# A minibinder against acidic phospholipase A2 BthA-1

The binder covers the N-terminal helix of acidic phospholipase A2 BthA-1, a venom enzyme of Bothrops jararacussu, along with neighboring helices and loops. This surface mixes hydrophobic side chains, exposed backbone and charged groups.

Target sequence: SLWQFGKMINYVMGESGVLQYLSYGCYCGLGGQGQPTDATDRCCFVHDCCYGKVTGCDPKIDSYTYSKKNGDVVCGGDDPCKKQICECDRVATTCFRDNKDTYDIKYWFYGAKNCQEKSEPC

Starting binder sequence: VPEYVREAREVAARSDDKDLLLRYLRIFYIAWERRKRLGRPDPNWEDAGQAVIRRLVRFGFRL

The predicted pose of the binder on its target:
């Protein structure tokens, strides 16, 4: 679920980390259009595409099982569809961590008006 | 059920204001994190956050 994704972000990135990604660039948060602004925004673009591949369950609402190991996330559970959602979230949080050094506050609350280029296809 | 949780559920059930819902979601993550850090987790903040998320999903929220 999206609530679990937010908690996962806080685990991987640190306390209140989710607040930095609720409205960032062109793809993080509400909506998604245009070209990703940077590497962090591309993490969200890929995550949106990953959710689009899920069939048989709802990535935003359905709850999955995961565990925490040494700062990393390990997806579990018996439902292949829910595990697929968890893997989408896990990869995105790893992507955020790996690109933290280029995170730029100018893209926080960037706004759809700045995302008017042709949308990149998955 | 504490009054602030009941009020948040009412907003989530009725509001079409995406900016207001996002503001509440931020508050709920902050409150949840604070209680977890203090060793006194409060599931009411998770319940409130999930309610707001279910409402936001109707507007295409992706996080």
């Amino acid at each position: 679920s999206l609530w679990q994704f937010g908690k996962m972000i806080n685990y991987v990135m640190g306390e209140s980390g989710v607040l930095q990604y609720l409205s960032y660039g062109c793809y993080c948060g509400l909506g998604g259009q245009g070209q990703p602004t940077d590497a962090t925004d591309r993490c969200c673009f890929v995550h949106d595409c990953c959710y689009g591949k899920v069939t048989g369950c709802d990535p935003k609402i359905d709850s999955y099982t995961y565990s925490k190991k040494n700062g990393d996330v390990v997806c579990g559970g018996d439902d292949p569809c829910k595990k697929q959602i968890c893997e989408c979230d896990r990869v995105a949080t790893t992507c955020f961590r790996d690109n933290k050094d280029t995170y730029d506050i100018k893209y926080w609350f960037y706004g759809a008006k700045n995302c008017q280029e042709k949308s990149e296809p998955c | 059920v504490p009054e602030y949780v009941r009020e948040a559920r009412e907003v989530a059930a009725r509001s079409d204001d995406k900016d207001l819902l996002l503001r509440y979601l931020r508050i709920f993550y902050i409150a949840w994190e604070r209680r977890k850090r203090l060793g006194r987790p409060d599931p009411n903040w998770e319940d409130a956050g999930q309610a707001v998320i279910r409402r936001l999903v109707r507007f295409g929220f992706r996080l």

All structures and binding effects here are predictions, and experiments might show otherwise. Each variant makes one replacement in the binder and is compared with its parent, the best design so far.

## Along the target's N-terminal helix

What does Y to W at position 29 do? The modelled interface deteriorates, and tyrosine stays. From binder helix 2, Y29 hydrogen-bonds to the backbone of target L2 and rests against target W3, G6 and V18. The variant cannot be placed reliably, so its contacts are unknown, but tryptophan's larger ring and missing hydroxyl may suit this site poorly.

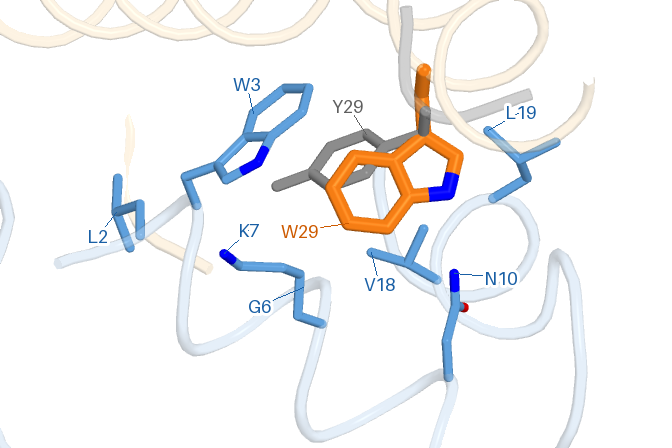
Y to W at position 29 near target L2, W3, G6 and V18, with the old side chain gray, the new one orange and target residues blue. The close-ups each come from a single predicted structure, whose polar contacts are dashed; the text goes by what most predictions agree on, which may be fewer bonds.

How does E to D at position 46 fare? It is predicted to be strongly beneficial and is carried forward. In binder helix 3, both acids touch target W3 and form a salt bridge with target K7, but aspartate also hydrogen-bonds to that tryptophan. The shorter side chain probably positions its carboxylate better, outweighing a lost contact between binder R26 and target L22.

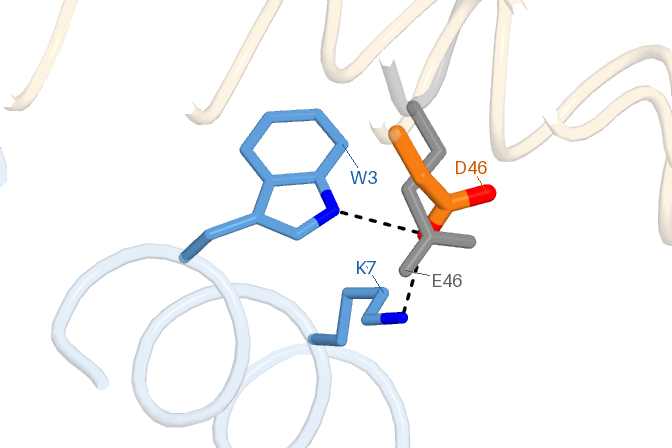
E to D at position 46, beside target W3 and K7.

What follows from Y to M at position 29? The modelled interface deteriorates sharply, so Y29 remains. No trustworthy binding arrangement emerges for this variant. Methionine is hydrophobic but has neither a flat ring nor a hydroxyl, so it probably cannot reproduce tyrosine's fit and hydrogen bond to the target backbone.

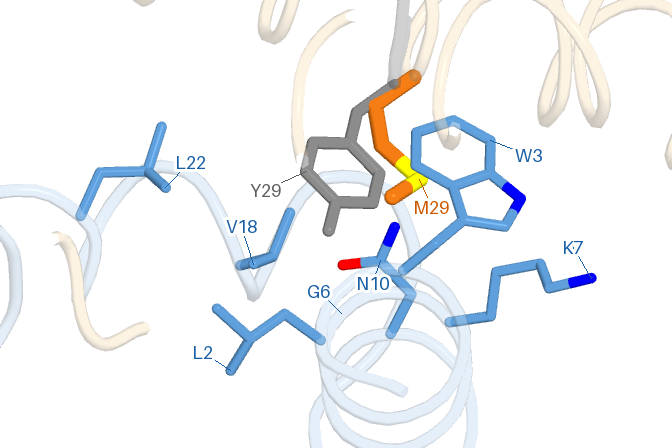
Y to M at position 29, near target L2, W3, G6 and V18.

What is the effect of D to F at position 46? The prediction is strongly deleterious, and aspartate is kept. The variant's placement is uncertain, but a bulky, nonpolar phenyl group can supply neither the hydrogen bond to target W3 nor the salt bridge to target K7, which may explain the result.

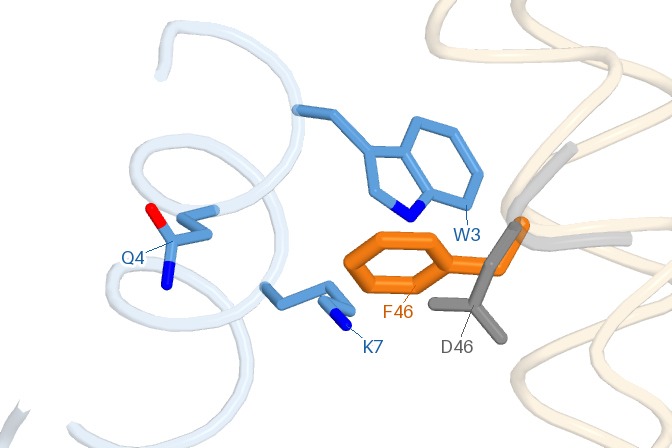
D to F at position 46, laid onto the earlier design's pose, with target W3, Q4 and K7.

How does Q to E at position 50 compare? The modelled interface improves, making this the best design so far. Both side chains reach from binder helix 3 to target W3, and glutamate adds a hydrogen bond to target S1. Its negative charge may suit the target's amino terminus. Elsewhere, binder Y29 gains a hydrogen bond to the backbone of target W3 and a contact with target L22, while binder D46 loses its packing against target W3 but keeps its polar bonds.

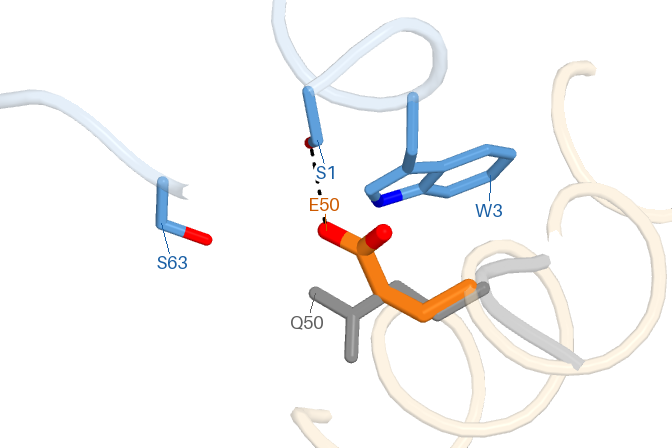
Q to E at position 50, with target S1, W3 and S63.

What happens with D to A at position 46? A large deterioration is predicted, and D46 stays. Alanine touches target W3 but gives up the hydrogen bond to it and the salt bridge to target K7. Binder E33 gains contact with target N10, while binder Y29, E50 and R54 lose their links to target L22, S1 and I61, respectively. Since alanine is small, missing polar bonds are a likelier cause than crowding.

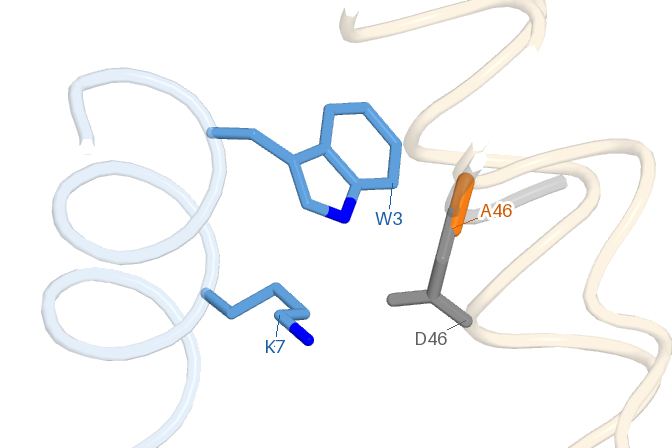
D to A at position 46, next to target W3 and K7.

What does W to I at position 45 do? It is predicted to be neutral and is not adopted. The tryptophan in binder helix 3 only grazes target W3, whereas isoleucine sits against it, and binder E33 gains contact with target N10. These added contacts bring no clear advantage.

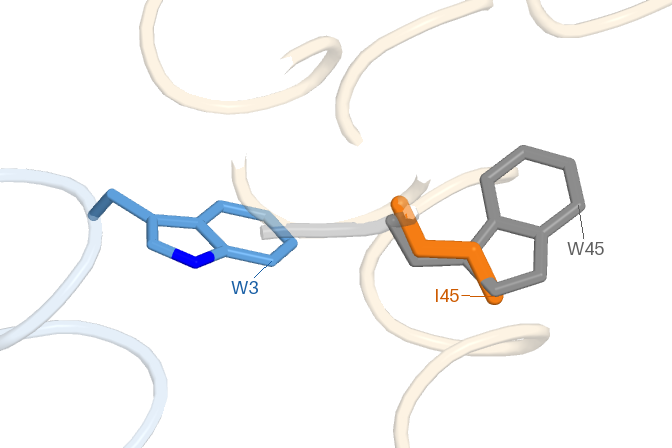
W to I at position 45, beside target W3.

How does Y to M at position 29 fare with binder E50 present? It is again predicted to be strongly deleterious, and tyrosine is retained. Methionine lies against target W3, G6 and K7, but lacks tyrosine's hydrogen bonds to the backbone of target L2 and W3 and its contacts with target V18 and L22. Binder R26, I30 and F61 also lose contacts. New links from binder E33 to target S16 and from binder L63 to target L2 apparently cannot compensate.

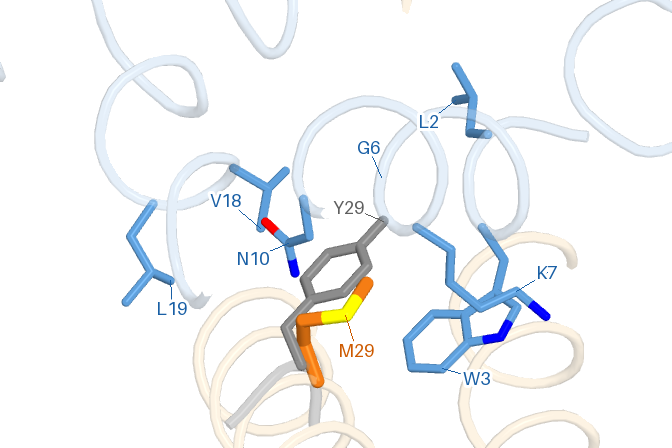
Y to M at position 29, among target L2, W3, G6, K7 and V18.

What comes of F to L at position 28? The modelled interface improves greatly, and leucine is carried forward. Both residues contact target W3 from binder helix 2. Farther away, binder R62 gains a hydrogen bond to the backbone of target G31, while binder Y29 loses contact with target L22. The smaller leucine may let the binder settle better, though the local contacts do not explain so large a gain.

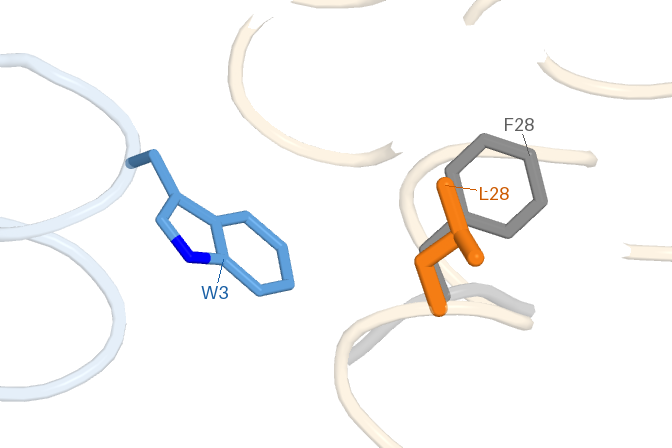
F to L at position 28, next to target W3.

## The target's loops and the surroundings of its W3

What is the effect of R to K at position 37? The modelled interface is essentially unchanged, so arginine stays. Lysine preserves the salt bridge from binder helix 2 to target E15 and also lies against that glutamate. Either positive side chain appears able to make this pairing.

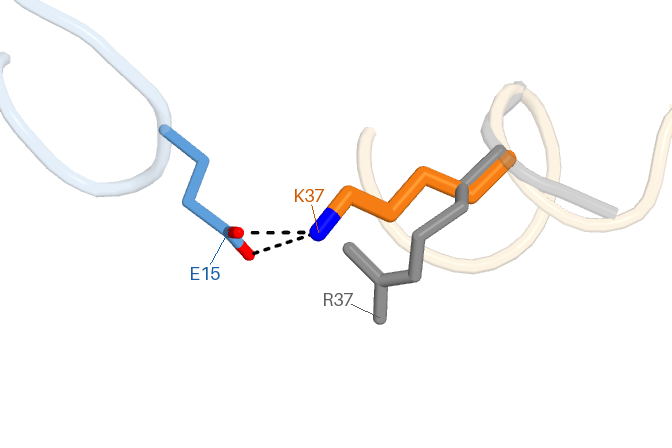
R to K at position 37, with target E15.

How does F to L at position 61 compare? The prediction is neutral, and F61 remains. In the binder's tail, phenylalanine touches target L2, L22, G29 and L30. Leucine keeps the contacts with target L2 and L30 and the backbone hydrogen bond to target K60, which may be enough. Binder R62 loses its hydrogen bond to target G31, suggesting that this bond alone does not explain the gain at position 28.

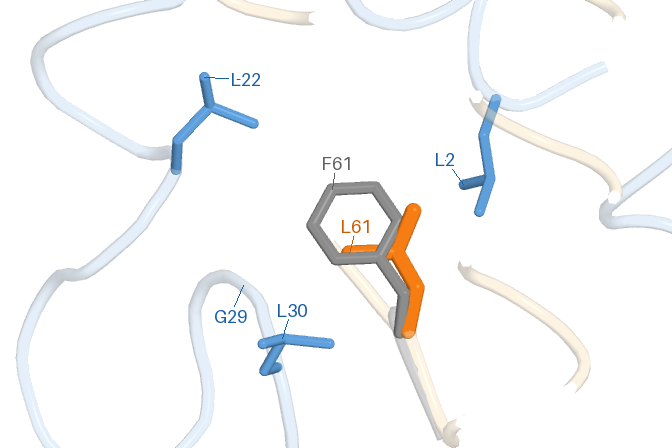
F to L at position 61, among target L2, L22, G29 and L30.

What follows from D to L at position 46? The modelled interface deteriorates severely, and aspartate is kept. The variant has no dependable placement on the target. Leucine branches like aspartate but is nonpolar, which again suggests that the carboxylate's bonds to target W3 and K7 are what matter.

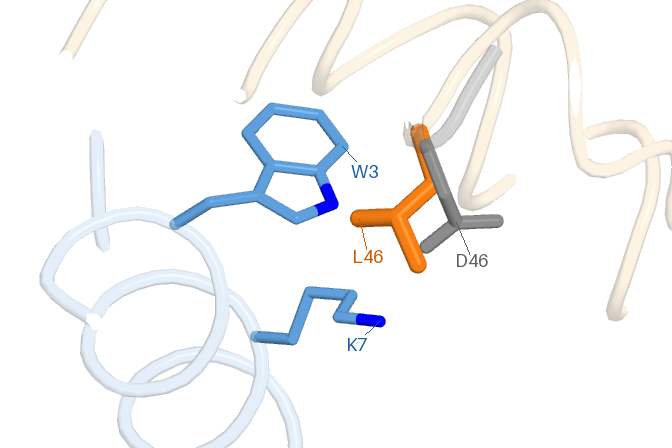
D to L at position 46, laid onto the earlier design's pose, with target W3 and K7.

What happens with L to Y at position 28? This replacement is predicted to be strongly deleterious, so leucine stays. Tyrosine still touches target W3, and binder R37 gains packing against target E15, but binder R62 loses its hydrogen bond to target G31. With phenylalanine and tyrosine both far behind leucine, an aromatic ring probably fits poorly here.

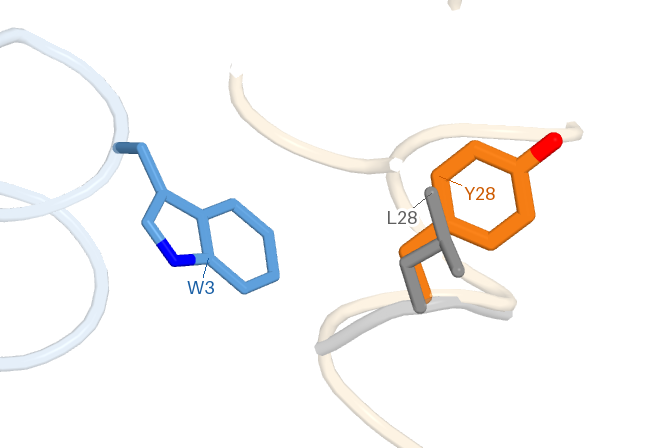
L to Y at position 28, beside target W3.

What does R to A at position 37 do? Little changes in the prediction, and alanine is not adopted. The salt bridge to target E15 disappears, and no lasting contact replaces it. That charge pair therefore seems to contribute little, perhaps because water competes for both partners.

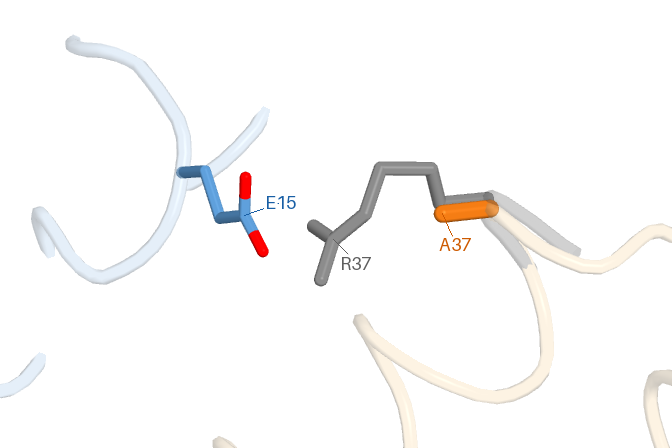
R to A at position 37, near target E15.

## The binder's tail and the margins of helix 3

How does L to S at position 63 fare? It is predicted to be neutral, and L63 remains. Leucine, at the binder's C-terminus, contacts target F5 and I9. Serine keeps only the former contact, while its backbone hydrogen-bonds to that of target G29. This bond may offset the reduced hydrophobic contact.

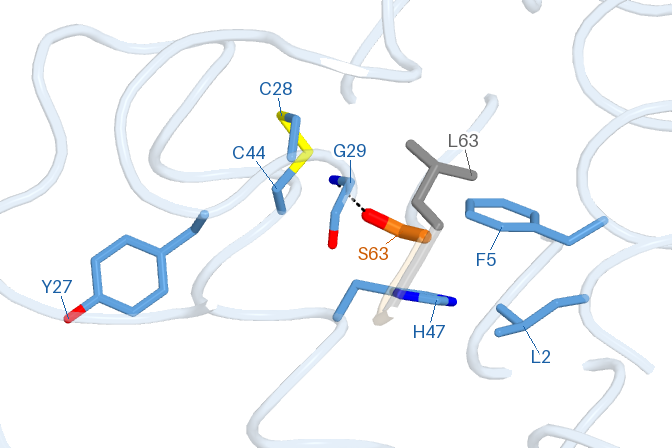
L to S at position 63, near target L2, F5, G29 and H47.

What is the effect of D to E at position 47? The modelled interface holds steady, and aspartate is retained. Neither acid makes a persistent contact with the target, so the extra length probably has nothing to act on, even directly beside binder D46.

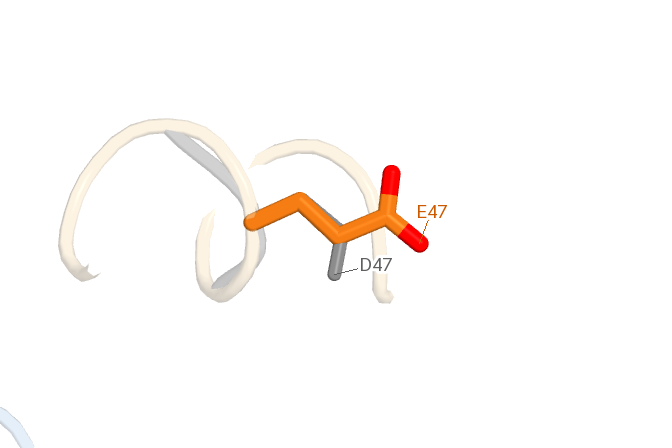
D to E at position 47, with no target residue close enough to be drawn.

What comes of F to K at position 59? The predicted effect is neutral, and lysine is not carried forward. Phenylalanine in binder helix 3 only brushes target L30, and lysine finds no stable partner. Binder V57 gains contact with target I61, while binder F61 loses contact with target L2, G29 and L30, suggesting some tolerance in how the tail lies.

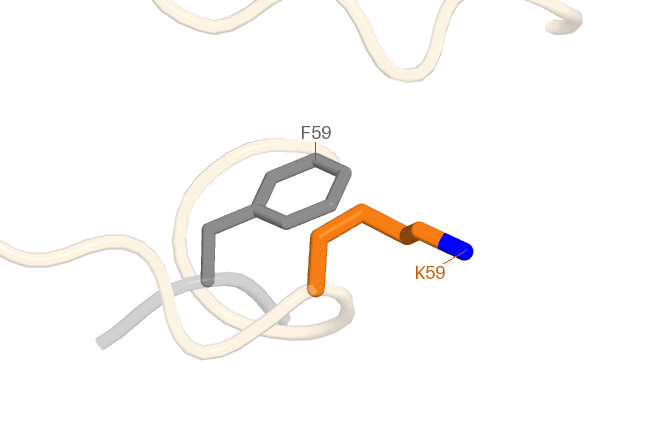
F to K at position 59, with the old binder laid onto the new pose and no target residue close enough to be drawn.

## The whole interface

The best design overall combines F to L at position 28, E to D at position 46 and Q to E at position 50. Its interface is modelled with confidence and is predicted to be far better than that of the starting design.

Its sequence: VPEYVREAREVAARSDDKDLLLRYLRILYIAWERRKRLGRPDPNWDDAGEAVIRRLVRFGFRL

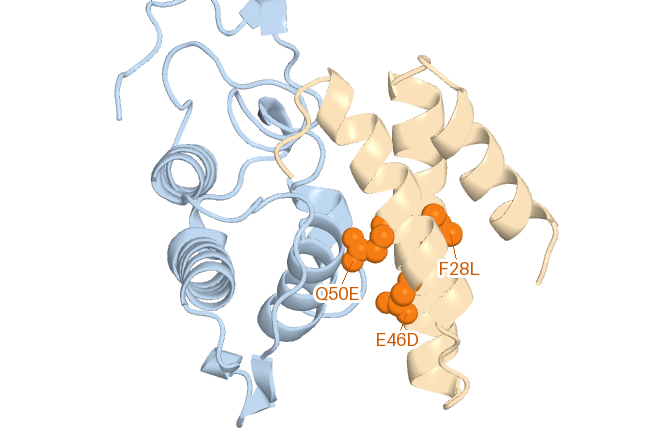
The whole final complex, with the target pale blue, the binder pale orange and side chains that differ from the start as orange spheres.

The predictions favor a binder that surrounds target W3 and makes well-placed polar bonds along the target's N-terminal helix. At position 29 they favor tyrosine, which combines ring packing with hydrogen bonds to the target backbone. They prefer aspartate at position 46 to link target W3 and K7, leucine at position 28 to lie against target W3, and glutamate over glutamine at position 50 to bond with target S1.

Positions 37, 45, 47, 59, 61 and 63 tolerate the replacements tried. Other modelled contacts, including those of binder L25, W32 and I53 with target W3 and the salt bridge from binder R62 to target D48, are untested by replacement. The predictions argue against tryptophan or methionine at position 29, phenylalanine or tyrosine at position 28, and either the longer acid or a nonpolar side chain at position 46.